# Designing a nanobody against MoaD

The target is molybdopterin synthase subunit MoaD from an unclassified Nocardiopsis.

Target sequence: MRVTVHLTSVLRVDAEGATHVPLEVEDGTELRGVLDALAARHPGLDRRIRDEQGALRRYVNVFVDQDECRSVGGLEAPVHDGSDVRLLPSVAGG

Starting nanobody, numbered sequentially along its chain: QVQLQESGGGLVQAGGSLRLSCAASERDFSKYAMGWFRQGPGKEREFAAAISASGYYTYYADSVKGRFTISRDNDKNTVYLQMNSLKPDDTAVYYCAAVYAGRYIDYRRESEYKYWGQGTQVTVSS

The two are predicted to dock like this:
């Protein structure tokens, strides 16, 4: 299935300027699997998103389409074909 | 301000079906999670069902799981509750509720929801 990760300007530095990262992942993949695929493509980006234990950093909000991920399972949230995953560092802090 | 209007309530025999609708007056309807709550005679209002803003994630109270189906049509700014295999205990006023999905939401918790409809009566006769 195809998933597109959308990056804010602060994250594009660690993704060679990309605004969108299209990814191909297995059907039934959860958000963790999407972020793992992203990290394989842009390893420096993952350090901005997850800590050394692989947990989402507290100040990073991730949306699966219109849903904030922690409301729908966090890293275990199911993702569907054609999902837009948005990475929003420091959204709560501004 | 989000304004919500429920419809589709009425009298139905036990074992029957009914579909509730809730129309929203919000241009950004797709950014709101929606819930259905109900209040039976002499009871506190309780959670029945909820649907995430994307429509991809749904939640049900144990008492209605397998019988009720929540859905949404973002083009029509409407959320639906399909109620099958109705029982007399399903008799209640059913309320539509909405909350902005820009942050963490506990979908089952009444206090999460900021906007409420006026309710529609569902009566299930034996």
């Amino acid at each position: 299935m195809r998933v597109t990760v959308h990056l804010t300007s602060v994250l594009r530095v660690d993704a060679e300027g990309a605004t969108h990262v299209p990814l191909e992942v297995e059907d039934g993949t959860e958000l963790r699997g999407v972020l793992d695929a992203l990290a394989a493509r842009h390893p420096g980006l993952d350090r901005r998103i997850r800590d050394e234990q692989g947990a989402l950093r507290r100040y990073v909000n991730v949306f699966v389409d219109q849903d904030e991920c922690r409301s729908v399972g966090g890293l275990e949230a199911p993702v569907h074909d054609g999902s837009d995953v948005r990475l929003l560092p420091s959204v709560a802090g501004g | 301000q989000v304004q919500l209007q429920e419809s589709g309530g009425g009298l139905v025999q036990a074992g029957g079906s009914l579909r509730l609708s809730c129309a929203a007056s919000e241009r950004d309807f797709s950014k709101y999670a929606m819930g259905w709550f109900r209040q039976g005679p002499g009871k506190e209002r309780e959670f029945a069902a909820a649907i995430s803003a994307s429509g991809y994630y749904t939640y049900y109270a144990d008492s209605v799981k397998g019988r009720f189906t929540i859905s949404r049509d973002n083009d029509k700014n409407t959320v639906y509750l399909q109620m099958n295999s109705l029982k007399p205990d399903d008799t209640a006023v059913y309320y539509c509720a909405a909350v902005y999905a820009g942050r963490y939401i506990d979908y089952r918790r009444e206090s999460e929801y900021k906007y409420w409809g006026q309710g529609t009566q569902v009566t299930v006769s034996s």

The structures here are computed rather than measured, so every effect on binding is a prediction.

Step 1. Mutating the starting nanobody with S52Y, Y104Q and I105T gives a much poorer predicted binder. In the incumbent, S52 in CDR2 hydrogen-bonds to the target's D67. In CDR3, Y104 rests against the target's R70 and S71, and the backbone of I105 hydrogen-bonds to S71. The variant cannot be placed reliably on the target. A tyrosine may be too bulky for the serine's role, but the three mutations cannot be separated, and none is kept.

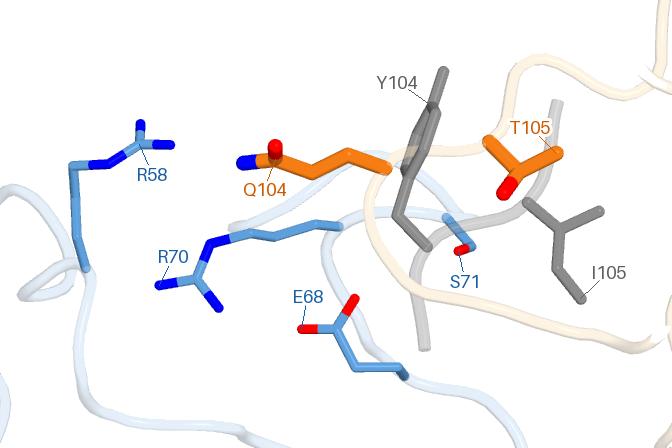
Y104Q and I105T near the target's R58, E68, R70 and S71, with old side chains in gray, new ones in orange and target residues in blue. Throughout, dashed lines are the polar contacts of just the one model drawn; the description keeps to bonds found in a majority of the models.

Step 2. With S52T, Y104L and Y107F, the nanobody is predicted to bind far worse. The substitutions look mild, yet they touch three contacts: the S52 hydrogen bond to the target's D67, and the packing of Y104 and Y107 on the target's short helix, R70 to V72. No dependable complex emerges to show which change matters, and the incumbent stays.

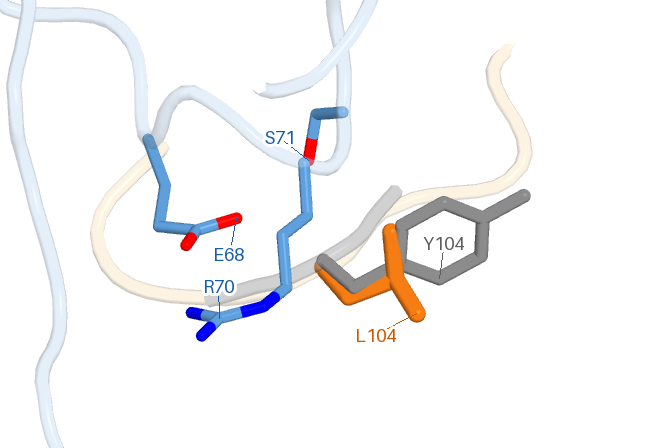
Y104L beside the target's E68, R70 and S71.

Step 3. Y56R alone makes a much poorer predicted binder. The CDR2 tyrosine lies against H80 in a target loop, whereas the arginine variant has no well-defined binding position. A flexible, charged side chain is probably a poor substitute for a flat ring against this histidine. Y56 is retained.

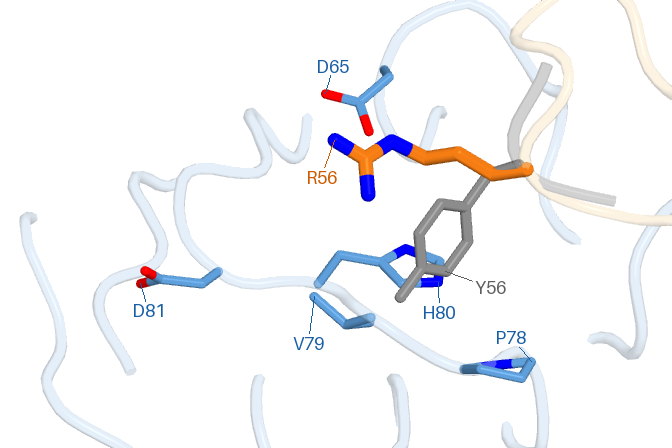
Y56R with the target's D65 and P78 to D81.

Step 4. K31L and Y107L together yield a better predicted binder. K31 in CDR1 has no lasting contact with the target, and the leucine that replaces it only brushes the target's Q66. In CDR3, L107 grazes the target's S71, where the tyrosine packed on both S71 and V72. These sparse contacts do not explain the gain, though they suggest the ring at 107 is dispensable. Both mutations enter the new incumbent.

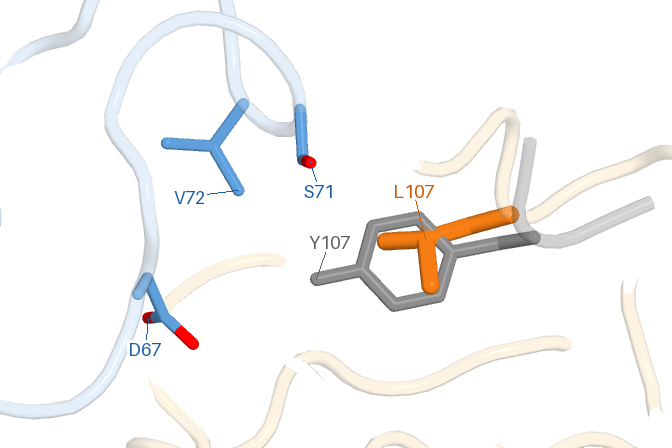
Y107L next to the target's D67, S71 and V72.

Step 5. The single mutation I105L is predicted to bind far worse. The binder's I105 reaches the target's S71 through a backbone hydrogen bond, which leucine could in principle also make, yet the variant finds no convincing fit. Isoleucine branches closer to the backbone and may help hold CDR3 in the shape this bond requires. It stays in place.

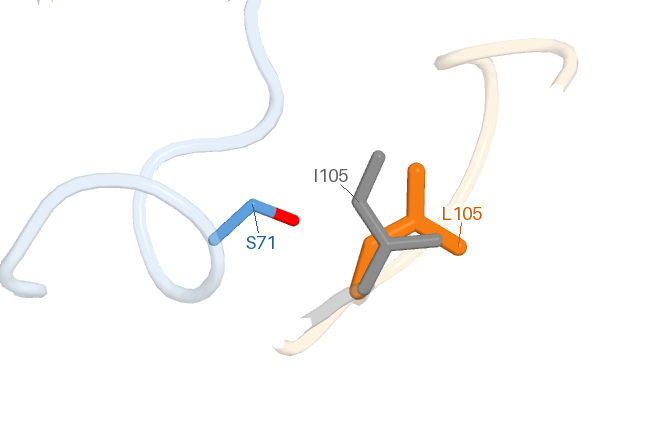
I105L and the target's S71.

Step 6. Combining Y56D, Y59W and Y104F produces a much poorer predicted binder. In the incumbent, Y56 packs on the target's H80, Y59 lightly touches its S71 and V72, and Y104 packs on its R70 and S71. The variant's placement is uncertain. Loss of the ring at 56 is a plausible cause, given step 3, but the other mutations may contribute. All three are dropped.

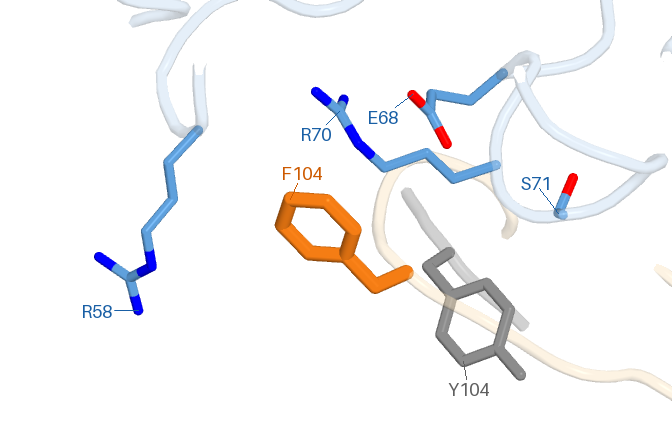
Y104F among the target's R58, E68, R70 and S71.

Step 7. A variant carrying A53S, Y56R and A101E is predicted to bind much worse. The binder's A53 hydrogen-bonds through its backbone to the target's D67, and A101 skims the target's F63, Q66 and E68, where an added glutamate could meet repulsion. No trustworthy complex is obtained, and the incumbent stands. Because Y56R is already damaging alone, this step says little about its companions.

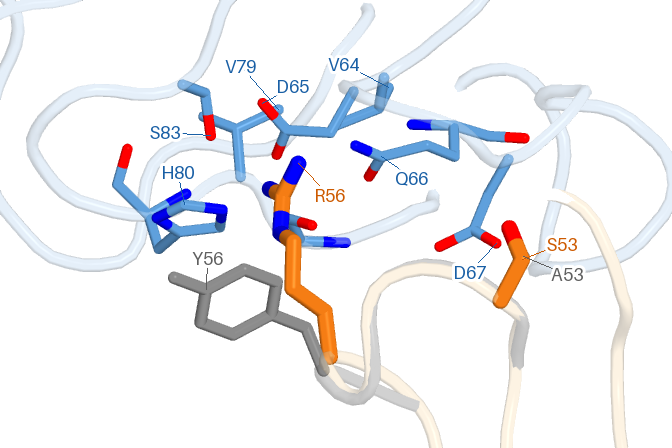
Y56R and A53S, overlaid on the earlier design's pose, near the target's V64 to D67 and P78 to H80.

Step 8. Y57T with I105V is a far poorer predicted binder. Y57 in CDR2 does two jobs, packing on the target's D67 and V72 and hydrogen-bonding to the backbone of its P78. Threonine has a hydroxyl but is probably too short for either job. Valine keeps the branching of I105 while trimming its bulk. Without a reliable model of the complex, the loss cannot be apportioned, and both mutations are set aside.

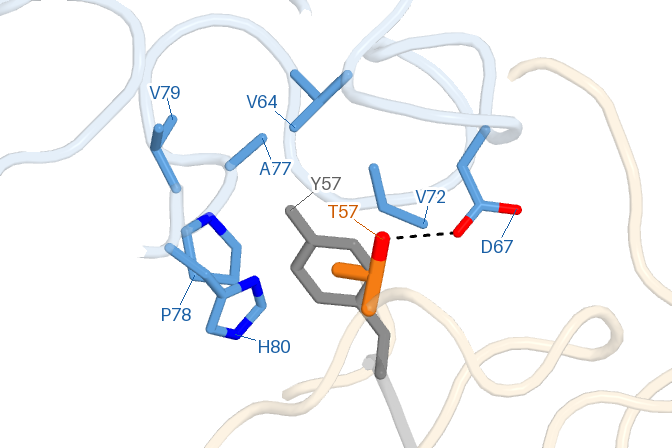
Y57T with the target's D67, V72, P78 and neighboring residues.

Step 9. On its own, S54D leaves the nanobody predicted to bind far worse. S54 in CDR2 hydrogen-bonds to the target's D67 through both backbone and side chain, and the variant has no credible docking position. Aspartate gives up the hydroxyl donor and would set one negative charge against another, which likely accounts for the loss. The serine remains.

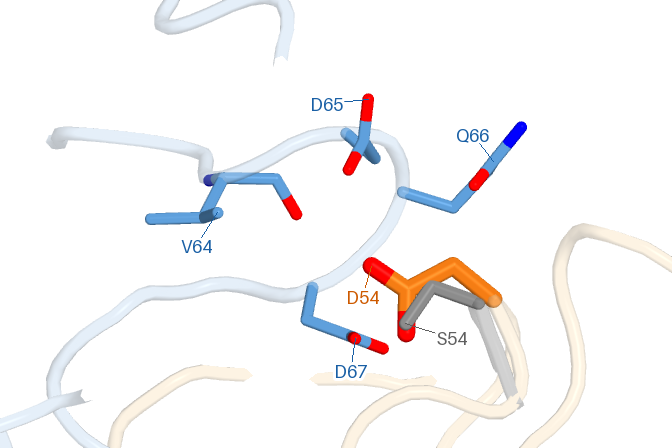
S54D, overlaid on the earlier design's pose, beside the target's V64 to D67.

Step 10. The CDR3 mutations G102V, Y104S and I105S give a poorer predicted binder. V102 packs on the target's F63 and E68, where glycine scarcely reached F63. However, the two serines only graze the target's R70 and S71, so the packing of Y104 and the backbone hydrogen bond of I105 are gone. The binder's unchanged R103 also loses its backbone bond to S71. The new packing apparently cannot repay a loosened hold on the helix, and the incumbent is kept.

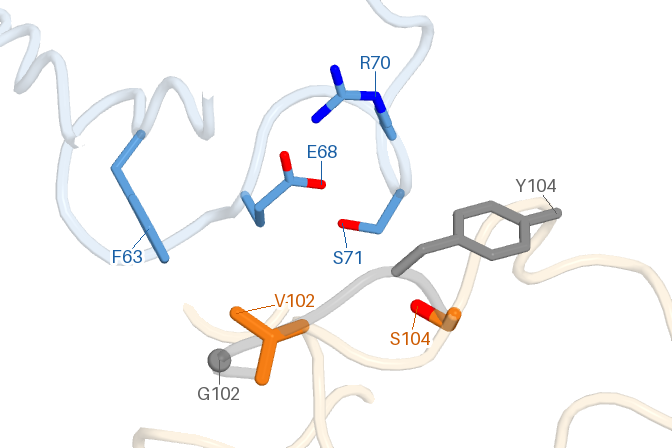
Y104S and G102V near the target's F63, E68, R70 and S71.

Step 11. L31V paired with Y57L is predicted to bind much worse. The binder's L31 has only marginal contact with the target's Q66, so suspicion falls on position 57, although neither mutation is tested alone. Leucine is hydrophobic but cannot make the tyrosine's hydrogen bond to the backbone of the target's P78. The variant's orientation on the target is unresolved, and it is discarded.

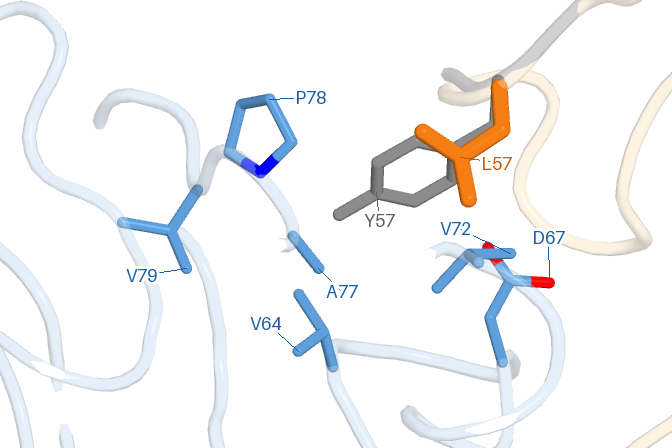
Y57L, overlaid on the earlier design's pose, with the target's V64, D67, V72 and A77 to V79.

Step 12. Y56F, Y104R and E112D make a better predicted binder. F56 packs on the target's P78, V79 and H80, where tyrosine engaged only H80. R104 forms a salt bridge with the target's E68, hydrogen-bonds to its N61 and the backbone of its R58, and packs on E68 and R70. Arginine's long reach and multiple donors seem to suit this polar patch, despite the nearby positive charge of R70. Position 112 in CDR3 has no stable contact before or after. The gain belongs to the set, and all three join the incumbent.

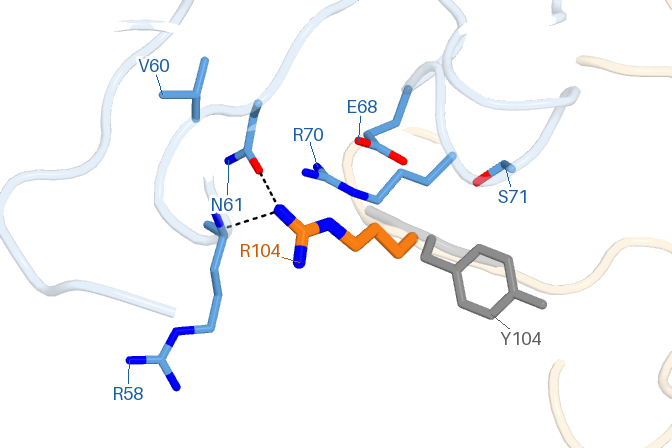
Y104R among the target's R58, V60, N61, E68, R70 and S71.

Step 13. F56I, made alone, is a much poorer predicted binder. The isoleucine still packs on the target's H80 but loses the contacts with P78 and V79. Hydrophobicity by itself therefore seems insufficient. With tyrosine and phenylalanine accommodated, and arginine and isoleucine each costly, the position appears to need an aromatic face. F56 stays.

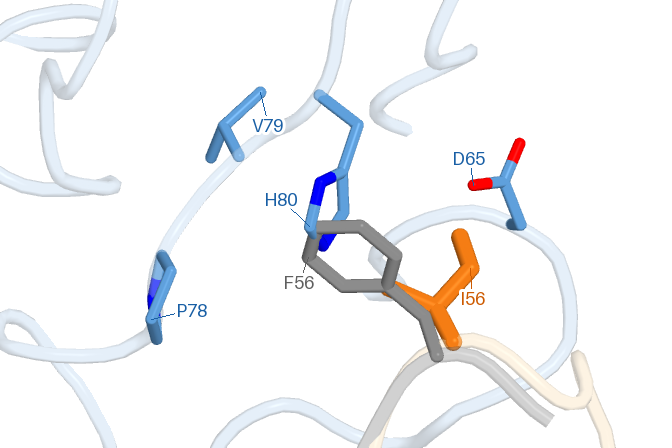
F56I against the target's D65, P78, V79 and H80.

Step 14. With S52H and I105E, the design is predicted to bind far worse. The mutations fall on the binder residues that hydrogen-bond to the target's D67 and S71, respectively, and no firm binding arrangement is found. Histidine may crowd D67, while glutamate replaces a hydrophobic side chain with a charge. Either could be responsible, and neither is carried forward.

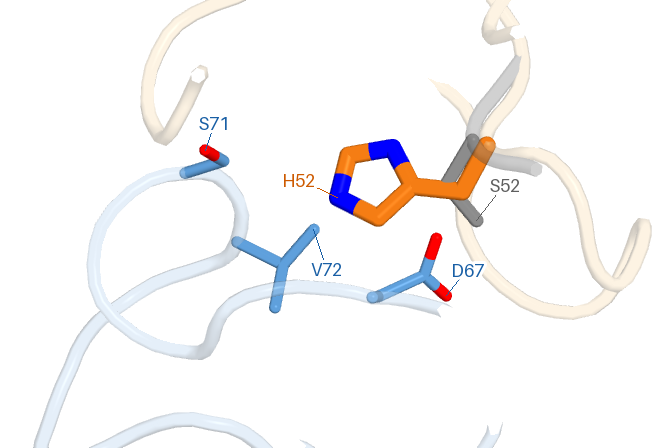
S52H, overlaid on the earlier design's pose, near the target's D67, S71 and V72.

Step 15. The lone mutation K114D gives a better predicted binder. Neither lysine nor aspartate at this CDR3 position makes steady contact with the target. Elsewhere in the loop, though, the binder's A101 gains a backbone-to-backbone hydrogen bond with the target's E68. The charge reversal may act indirectly, by shifting the loop's preferred shape. This variant becomes the incumbent.

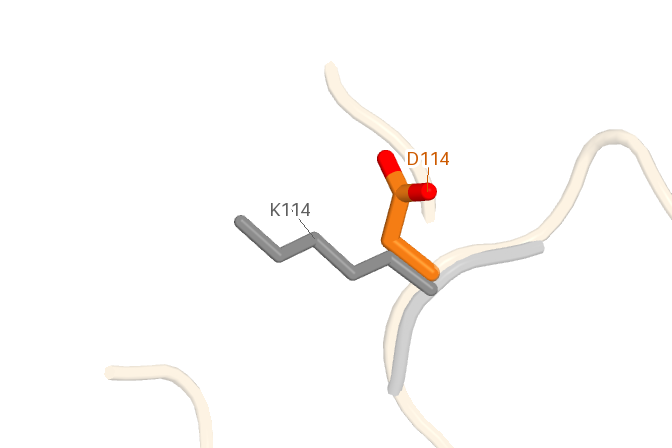
K114D, with no target residue close enough to be drawn.

Step 16. Introducing A53L, G102L and I105L results in a much poorer predicted binder. In the incumbent, the backbones of A53 and I105 hydrogen-bond to the target's D67 and S71, and G102 lightly touches its F63 and E68. The variant cannot be positioned with confidence. Larger side chains at 53 and 102 might crowd the interface, but I105L was costly by itself in step 5 and could suffice. The incumbent is unchanged.

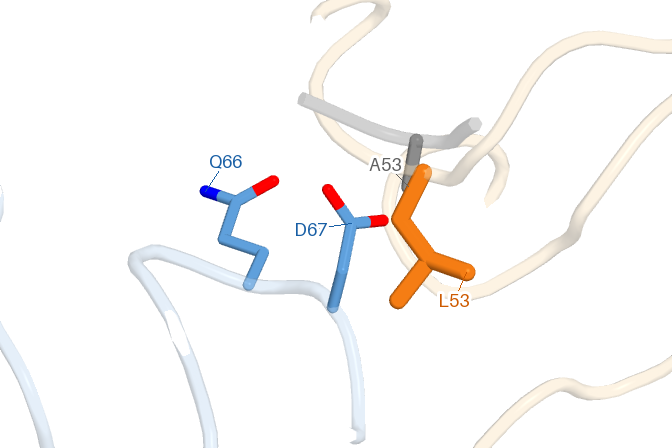
A53L beside the target's Q66 and D67.

The best design is the incumbent from step 15, carrying K31L, Y56F, Y104R, Y107L, E112D and K114D. It is predicted to bind far better than the starting nanobody, and its interface is modeled with confidence.

Final sequence: QVQLQESGGGLVQAGGSLRLSCAASERDFSLYAMGWFRQGPGKEREFAAAISASGFYTYYADSVKGRFTISRDNDKNTVYLQMNSLKPDDTAVYYCAAVYAGRRIDLRRESDYDYWGQGTQVTVSS

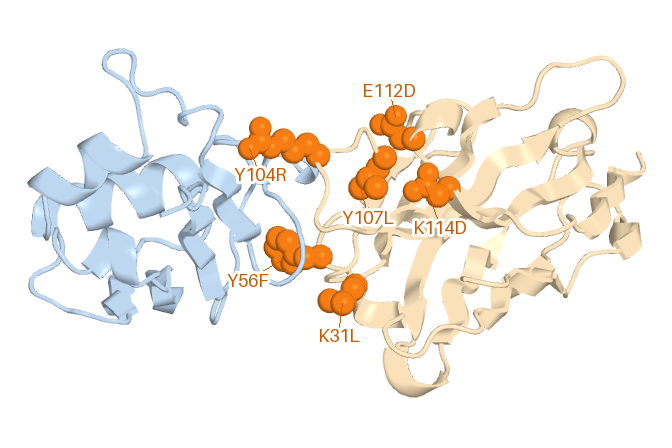
The whole final complex, with the target in pale blue, the binder in pale orange and side chains that differ from the start as orange spheres.

Against MoaD, the predictions favor a CDR2 that surrounds the target's D67 with hydrogen bonds from the small, neutral residues S52, A53 and S54. Beside them, they favor two aromatic residues: phenylalanine at 56, lying on the target's P78 to H80, and tyrosine at 57, which combines packing with a hydrogen bond to the P78 backbone. In CDR3, the favored design places arginine at 104 to engage the target's E68, N61 and R58, and keeps backbone bonds from A101 to E68 and from R103 and I105 to S71. Aspartate at 114 helps, apparently from a distance.

The clearest changes to avoid are an acid at 54, a nonaromatic residue at 56 and even the conservative replacement of I105 by leucine. Replacing S52 or Y57 also looks unfavorable, although that evidence comes only from combined mutations.